# Side-chain replacements in a minibinder against a nucleotidyltransferase

The target is a nucleotidyltransferase from the Patescibacteria group.

Target sequence: MKRNPKLFIADIFESIELIEKHINGLTYNEFLKDITAQDAVIRRFEIIGEATKNVPDYIKQEHMQIPWKQMAGMRDMLTHEYFGIVTKRIWDTIKKDLPKLKKQIEKILEEFKIS

Starting minibinder: MRKLTKRERLRRRYKKYFISGIKVLIKLAEKGNEEDFNFILMNFMAAQFFPEEYDELEEMVENGDYDLEIIKEILERVKEK

Folding the sequences together gives this model.
Amino acid sequence: MKRNPKLFIADIFESIELIEKHINGLTYNEFLKDITAQDAVIRRFEIIGEATKNVPDYIKQEHMQIPWKQMAGMRDMLTHEYFGIVTKRIWDTIKKDLPKLKKQIEKILEEFKIS
Amino acid sequence: MRKLTKRERLRRRYKKYFISGIKVLIKLAEKGNEEDFNFILMNFMAAQFFPEEYDELEEMVENGDYDLEIIKEILERVKEK
């Protein structure tokens, strides 16, 4: 059982990088047809969701602009029942929000290095 | 006694998340700090259930013209639905 919060933050950061890698060079229509990329992205969001649940509250309170509750619930959004609508929202999240989240998570990791 | 569908259960959950996110937006707007706001990530599942409220908030974020009284009004509308 991992108790070091740096490891959970690192898991989030790595998962964001891998999502970016999996969709690199794809259009939305190509992503819709690429089941391998979709499955890879879904797995990374599941890892983000689990890691976020283990992030201590004091870190979350210091970084309230990060939507920790929504990140922890990302696994729930990935049901096949809503796939068409959910896929567009996943794509929008990757394109519009993940770059900002990546920088915010990186700042948290840098805080651990200074200590 | 009526059983909730999976969609109704998800709506209840993402309503709660949406309300939480709007409250954070209000706190950030009160401080004059709208930078680094991850609006789409905060609310993307809620947009399926509250499309009008999501679109109103998204327009504010994209325009950068935050109106705290309107955001508070939107919060109350979501709570009532």

All structures here are computer-generated, and every effect on binding is predicted from them rather than measured.

## Round 1

The replacements I40Q, L41S and Q48F make predicted binding weaker than in the starting design, which remains the running best. In the original binder loop, I40 lies against target D92 and K96, and L41 against target P67, M74, T93 and D97. The variant cannot be placed reliably. Losing nonpolar loop surface is a plausible cause, although no replacement is tested alone.

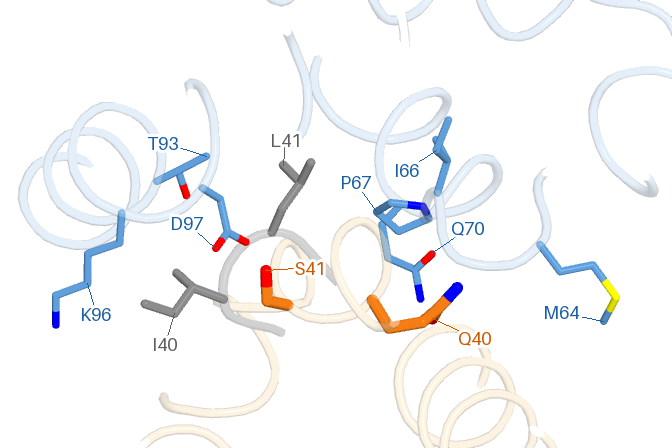
L41S and I40Q overlaid on the earlier pose near target P67, T93 and D97, with old side chains gray, new ones orange and target residues blue. In every panel, a dashed line is a polar contact in that particular model; a bond that most other predictions lack is treated as absent in the text.

## Round 2

With K6P, F44M and Y54N, the design is a poorer predicted binder. Binder K6 and Y54 only graze the target, whereas F44 rests against target M74, M77 and R89. The new binding geometry is uncertain; either the missing ring at position 44 or a proline in the binder's first helix could contribute.

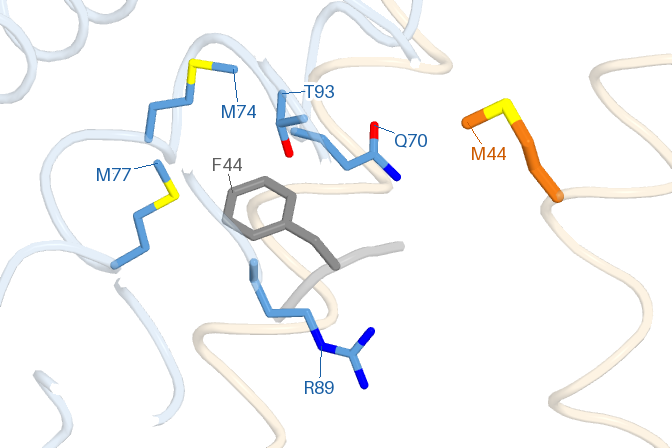
F44M overlaid on the earlier pose beside target M74, M77 and R89.

## Round 3

Combining G21S, F37L and L41I lowers predicted affinity. Beforehand, binder G21 hardly reaches target Q70, F37 has a backbone hydrogen bond with target K100, and L41 sits against target P67 and M74. No dependable arrangement emerges for the variant. Isoleucine branches closer to the backbone than leucine and may fit less well, but its effect is not isolated.

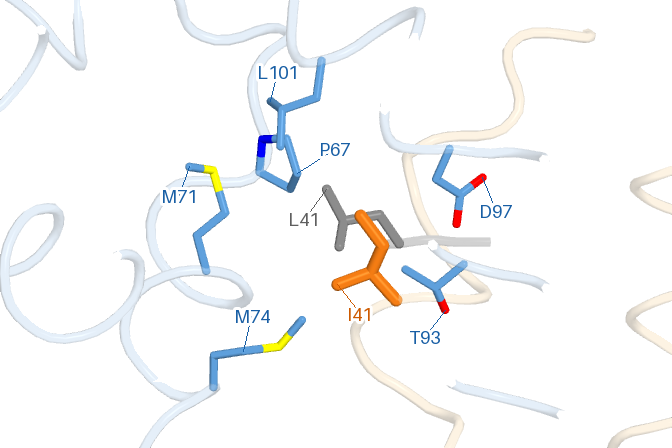
L41I among target P67, M74, T93 and D97.

## Round 4

L10Y, E35N, I40R and A47W together give stronger predicted binding, and all are carried into the new running best. Binder positions 10 and 35 previously lack steady contacts; now Y10 meets target T79 and Y82, and N35 forms a backbone hydrogen bond with target K100. In the binder's second helix, W47 leans on target R89, which alanine scarcely reaches.

Binder R40 keeps the backbone hydrogen bond to target D97 and adds a salt bridge to it, while approaching the like charge of target K96. The added contacts appear to outweigh losses such as the salt bridge from binder R13 to target D76, but the credit belongs to the set.

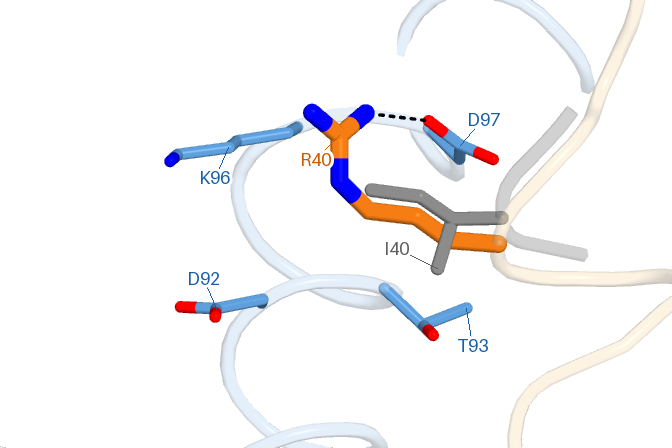
I40R beside target D92, T93, K96 and D97.

## Round 5

Q48K alone is predicted to be tolerated, with little change in binding, and is not retained. This second-helix position exchanges contact with target Y82 and I85 for a salt bridge with target E81. Among other shifts, binder R40 loses its salt bridge to target D97, so gains and losses may cancel.

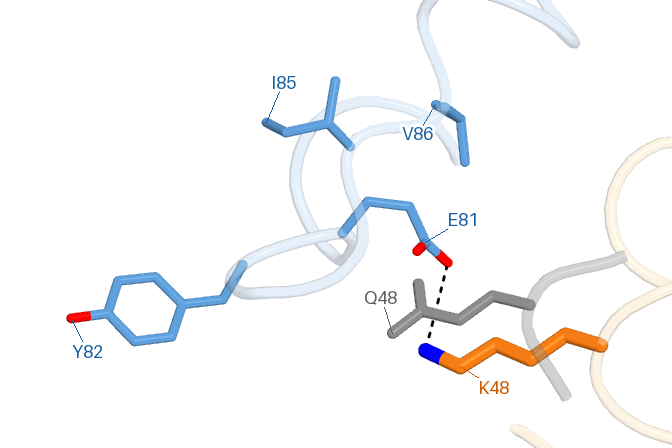
Q48K near target E81, Y82, I85 and V86.

## Round 6

The set K6A, R7K, R40Y and E62N is predicted to be severely damaging. It removes the side chains behind salt bridges from binder K6, R40 and E62 to target E81, D97 and K96, respectively. Lost charge pairing is a reasonable explanation, but the variant's position on the target is too uncertain to confirm it.

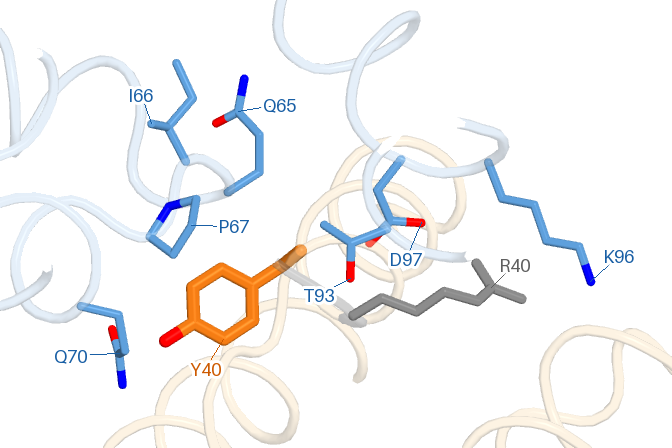
R40Y overlaid on the earlier pose near target T93, K96 and D97.

## Round 7

The single replacement N38L raises predicted affinity and joins the running best. Asparagine at this loop position touches target P67 and hydrogen-bonds to target Q104. Leucine gives up that bond and settles among target P67, D97, K100 and L101. Proline, leucine and the hydrocarbon stem of lysine offer a largely nonpolar surface, and covering it appears to be worth more than the polar interaction.

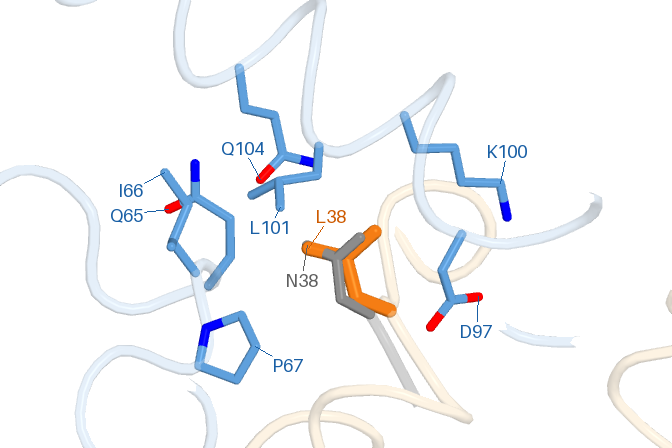
N38L among target P67, D97, K100, L101 and Q104.

## Round 8

F44W produces a far poorer predicted binder. In the running best, this second-helix phenylalanine is surrounded by target M74, M77, L78, R89 and I90; with tryptophan, no convincing complex is obtained. Both residues are aromatic, so the result suggests that this mostly hydrophobic pocket selects for shape and cannot readily accept the larger indole.

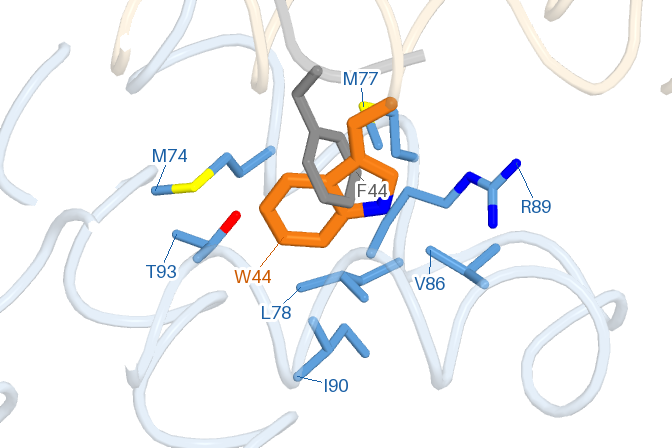
F44W among target M74, M77, L78, R89 and I90.

## Round 9

After N33R, F37Y and Q48K, predicted binding is stronger, and the variant becomes the running best. Binder R33 gains only marginal contact with target Q65, and Y37 stays as peripheral to target K100 as its predecessor. Binder position 48 goes from brushing target I85 to lying against target F83.

Elsewhere, binder Y17, K27 and D36 pick up contacts with target K69, M64 and Q65, respectively. Since Q48K alone makes little difference in round 5, the benefit may come from its companions or the changed background; the contacts do not settle which.

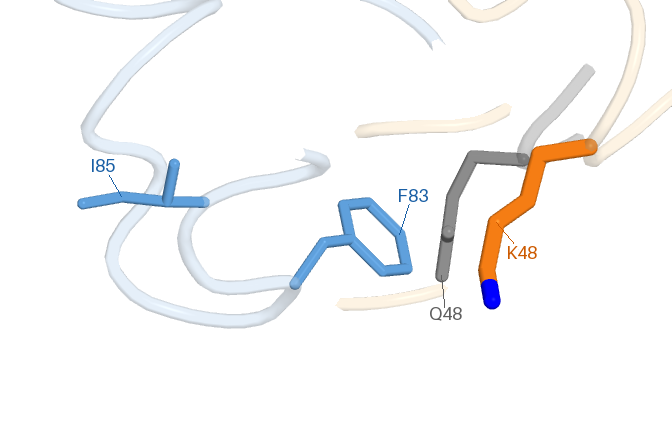
Q48K beside target F83 and I85.

## Round 10

V24I, L38N, R40G and W47A leave predicted affinity much lower. Binder position 24 is marginal before and after, but the other positions lose substantial contact. N38 merely skirts the target's P67 and L101 patch, G40 keeps only a faint contact with target D97, and A47 no longer reaches target V86 or R89. The combined loss of packing probably explains the result and agrees with the preference for leucine in round 7.

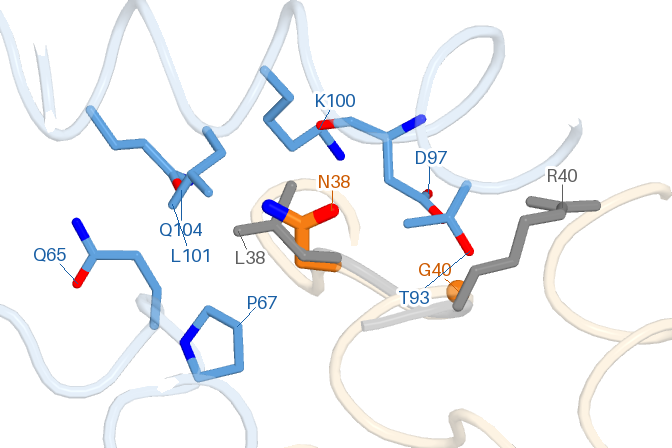
L38N and R40G near target P67, T93, D97, K100 and L101.

## Round 11

Introducing Y17Q, A29V and M45F yields a better predicted binder, which takes over as the running best. Where binder M45 contacts target F83, F45 also reaches target M77 and H80. Binder Q17 largely gives up tyrosine's contacts with target K69, Q70 and M77, and position 29 has no steady contact either way. An aromatic ring suits neighbors bearing sulfur and other rings, which offers a possible explanation, though the replacements are not separated.

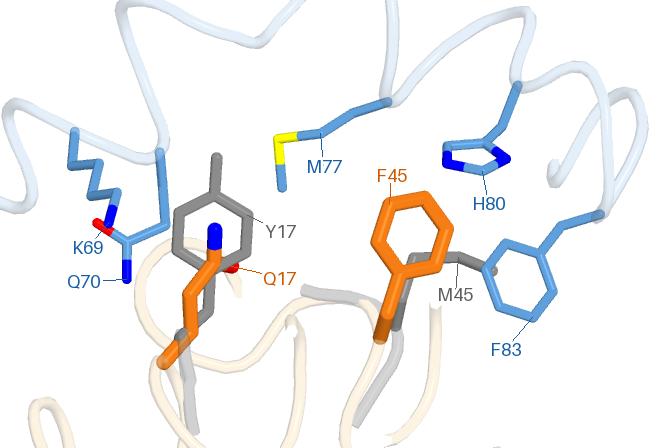
M45F and Y17Q with target K69, Q70, M77, H80 and F83.

## Round 12

With Y14F, Q17N, R40S and L41F, predicted binding is far weaker. Binder position 14 loses its hydroxyl and its hydrogen bond to target H80, while S40 loses contact with target D92 and K96. Binder N17 gains a backbone hydrogen bond with target Q70, and F41 extends to the target's F45, L98 and L101. These additions do not rescue the set: touching more residues need not mean fitting better.

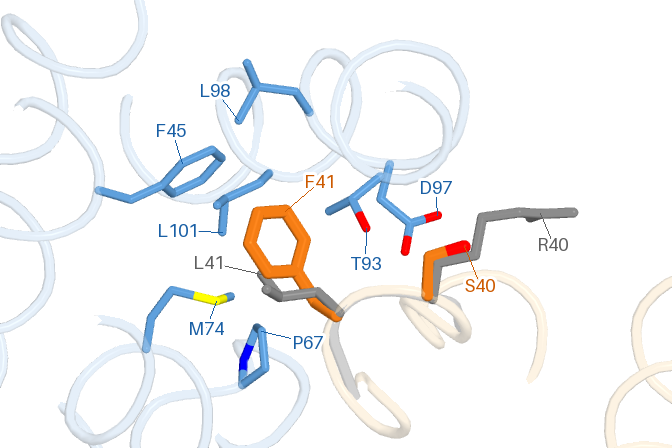
L41F and R40S among target F45, P67, M74, T93, D97 and L98.

## Round 13

On its own, F44L is predicted to be highly damaging. Phenylalanine engages target M77, V86, R89 and I90, whereas leucine only grazes target M77 and T93, and the binder shifts position. Taken with round 8, this suggests that hydrophobicity is insufficient and that the pocket favors the size and flat shape of a phenyl ring.

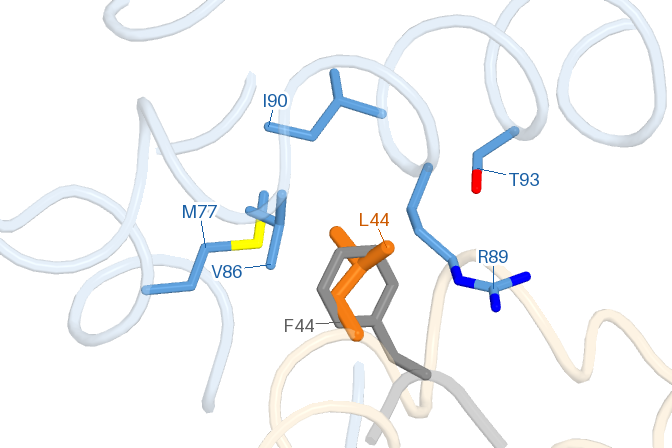
F44L with target M77, V86, R89, I90 and T93.

## Round 14

R33S, L38F, F45Y and W47Q make a much poorer predicted binder. Binder S33 has no steady contact, but F38 spreads to target Q65, I66 and Q104. Binder Y45 adds a hydrogen bond to the backbone of target M77, and Q47 hydrogen-bonds to target R89 in place of tryptophan's packing.

These contacts do not readily explain so large a decline. Binder L28 does lose contact with target Q65, and D36 its backbone hydrogen bond with target Q104, which may indicate crowding around the loop.

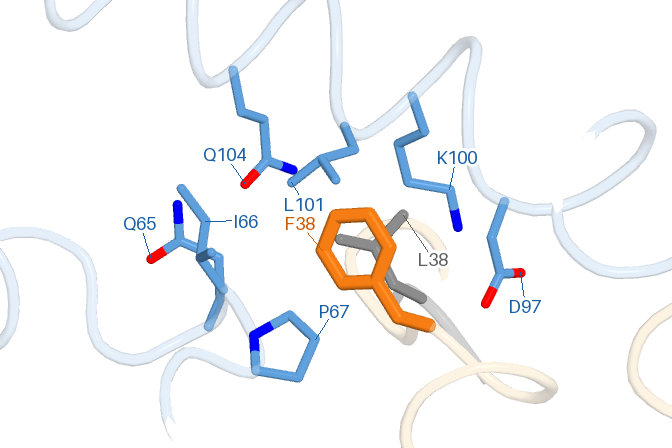
L38F among target Q65, I66, P67, K100, L101 and Q104.

## Round 15

For R13E, L38V and F45M, predicted affinity is lower. Binder position 13 loses a faint contact with target H80. Of their former target partners, V38 retains only D97 and M45 only M77. Both side chains appear to cover their patches less fully, consistent with rounds 7 and 11, although their separate costs are unknown.

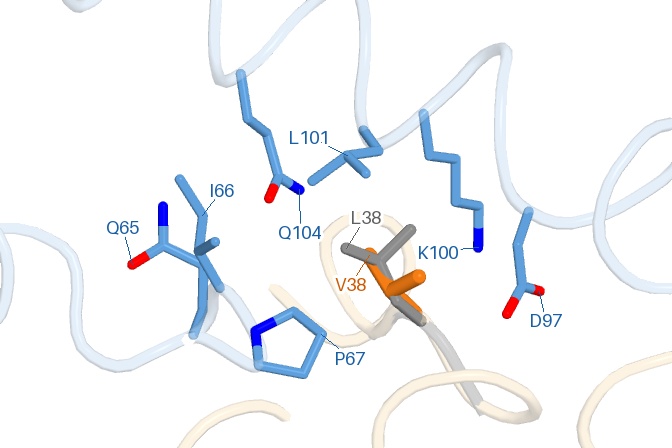
L38V near target P67, D97, K100 and L101.

## Round 16

The combination V24M, L38K and L41F greatly weakens predicted binding. Binder V24 is peripheral, but L38 and L41 both rest against target P67 and D97, and the variant has no trustworthy placement. A charge on the largely nonpolar patch at position 38, or extra bulk at 41, could be responsible. L41F also accompanies the decline in round 12, again alongside other replacements.

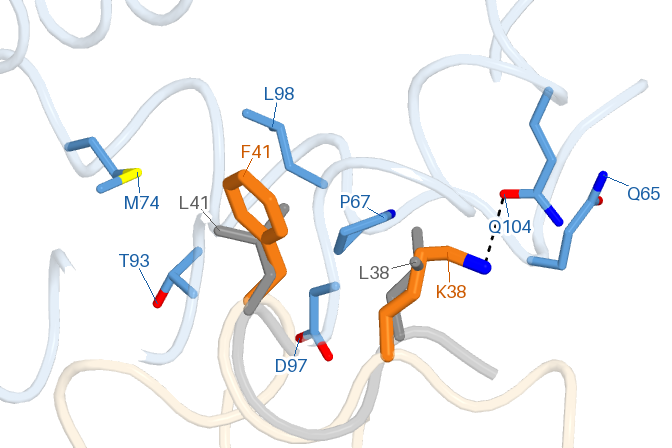
L41F and L38K near target P67, M74, T93, D97 and Q104.

## Round 17

Y14L, R40M, F44Y and Y54F are together predicted to be very damaging. Binder M40 preserves arginine's packing and backbone hydrogen bond, and F54 makes fuller contact with target R89. However, L14 loses the hydrogen bond to target H80, and Y44 touches target L78 instead of M77, V86, R89 and I90. A hydroxyl poorly suited to that pocket would fit the other results at position 44, though the loss at position 14 may also matter.

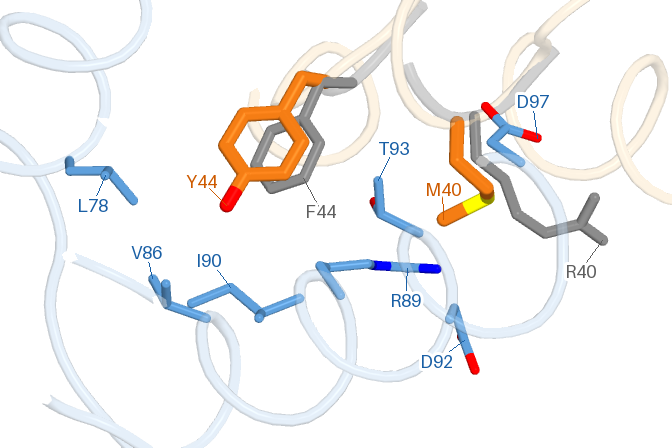
R40M and F44Y with target L78, R89, I90, T93 and D97.

## Round 18

M42Y alone gives weaker predicted binding. Methionine at this loop position contacts target P67 and has a backbone hydrogen bond with target Q70. Tyrosine lies along target Q65, P67 and Q70 and hydrogen-bonds to the backbone of target M64 and Q65, but the bond to Q70 disappears. The rigid ring may gain its contacts at the expense of a favorable loop geometry.

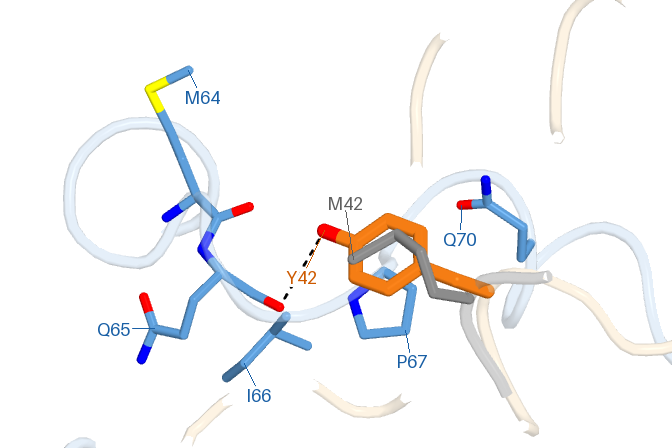
M42Y beside target M64, Q65, P67 and Q70.

## Round 19

With Y10R, Y37H, F39R and M42A, predicted affinity is far lower. In the running best, binder Y10 meets target H80 and Y82 and M42 meets target P67, while Y37 and F39 are peripheral. The variant's arrangement is unresolved. Lost packing, or added positive charge near target K96 and K100, may contribute.

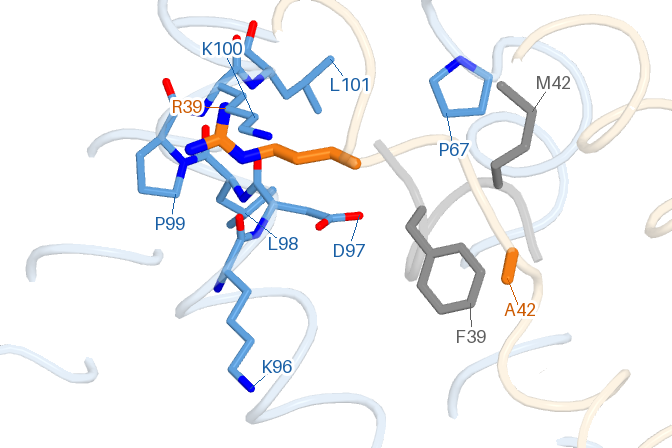
F39R and M42A overlaid on the earlier pose near target P67, K96, D97 and K100.

## The resulting design and the target's preferences

The best design overall comes from round 11. It is a far better predicted binder than the start, has a confidently modelled interface, and carries L10Y, Y17Q, A29V, N33R, E35N, F37Y, N38L, I40R, M45F, A47W and Q48K.

Final sequence: MRKLTKRERYRRRYKKQFISGIKVLIKLVEKGRENDYLFRLMNFFAWKFFPEEYDELEEMVENGDYDLEIIKEILERVKEK

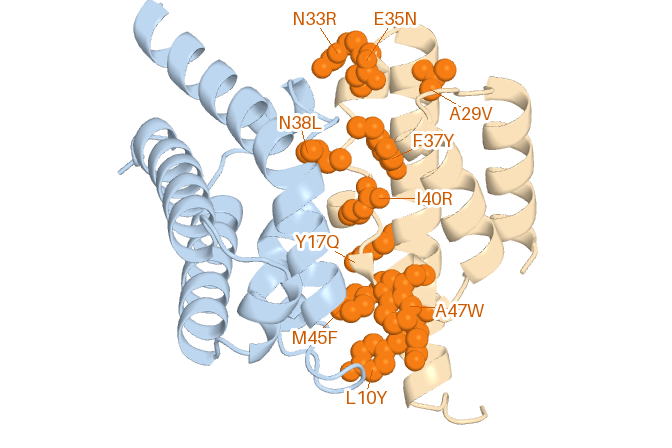
The whole final complex, with the target pale blue, the binder pale orange and side chains that differ from the start shown as orange spheres.

The predictions favor an interface centered on the binder's loop and second helix, with the clearest evidence coming from single replacements. Position 44 favors phenylalanine against target M77, V86, R89 and I90. Position 38 favors leucine over asparagine on the patch around target P67 and L101, and position 42 favors flexible methionine over tyrosine.

Combined replacements give more tentative support to binder L41, a medium aliphatic side chain against target P67 and M74, and to a long side chain such as R40 across target D92, T93 and K96. Both residues make backbone hydrogen bonds with target D97. The favored design also places aromatic F45 against target M77, H80 and F83, and W47 against target R89. Binder tyrosines 10 and 14 cover the target loop containing H80, Y82 and F83, while binder K6 and E62 form salt bridges with target E81 and K96.

The predictions most clearly disfavor tryptophan or leucine at binder position 44 and, less severely, tyrosine at 42. They also disfavor sets that shrink, enlarge or add charge to the loop leucines, shorten R40, or remove the hydrogen bond from Y14. An extra salt bridge or hydrogen bond does not reliably raise predicted affinity; the modelled target appears to prefer nonpolar side chains that fit closely and leave the loop's backbone hydrogen bonds intact.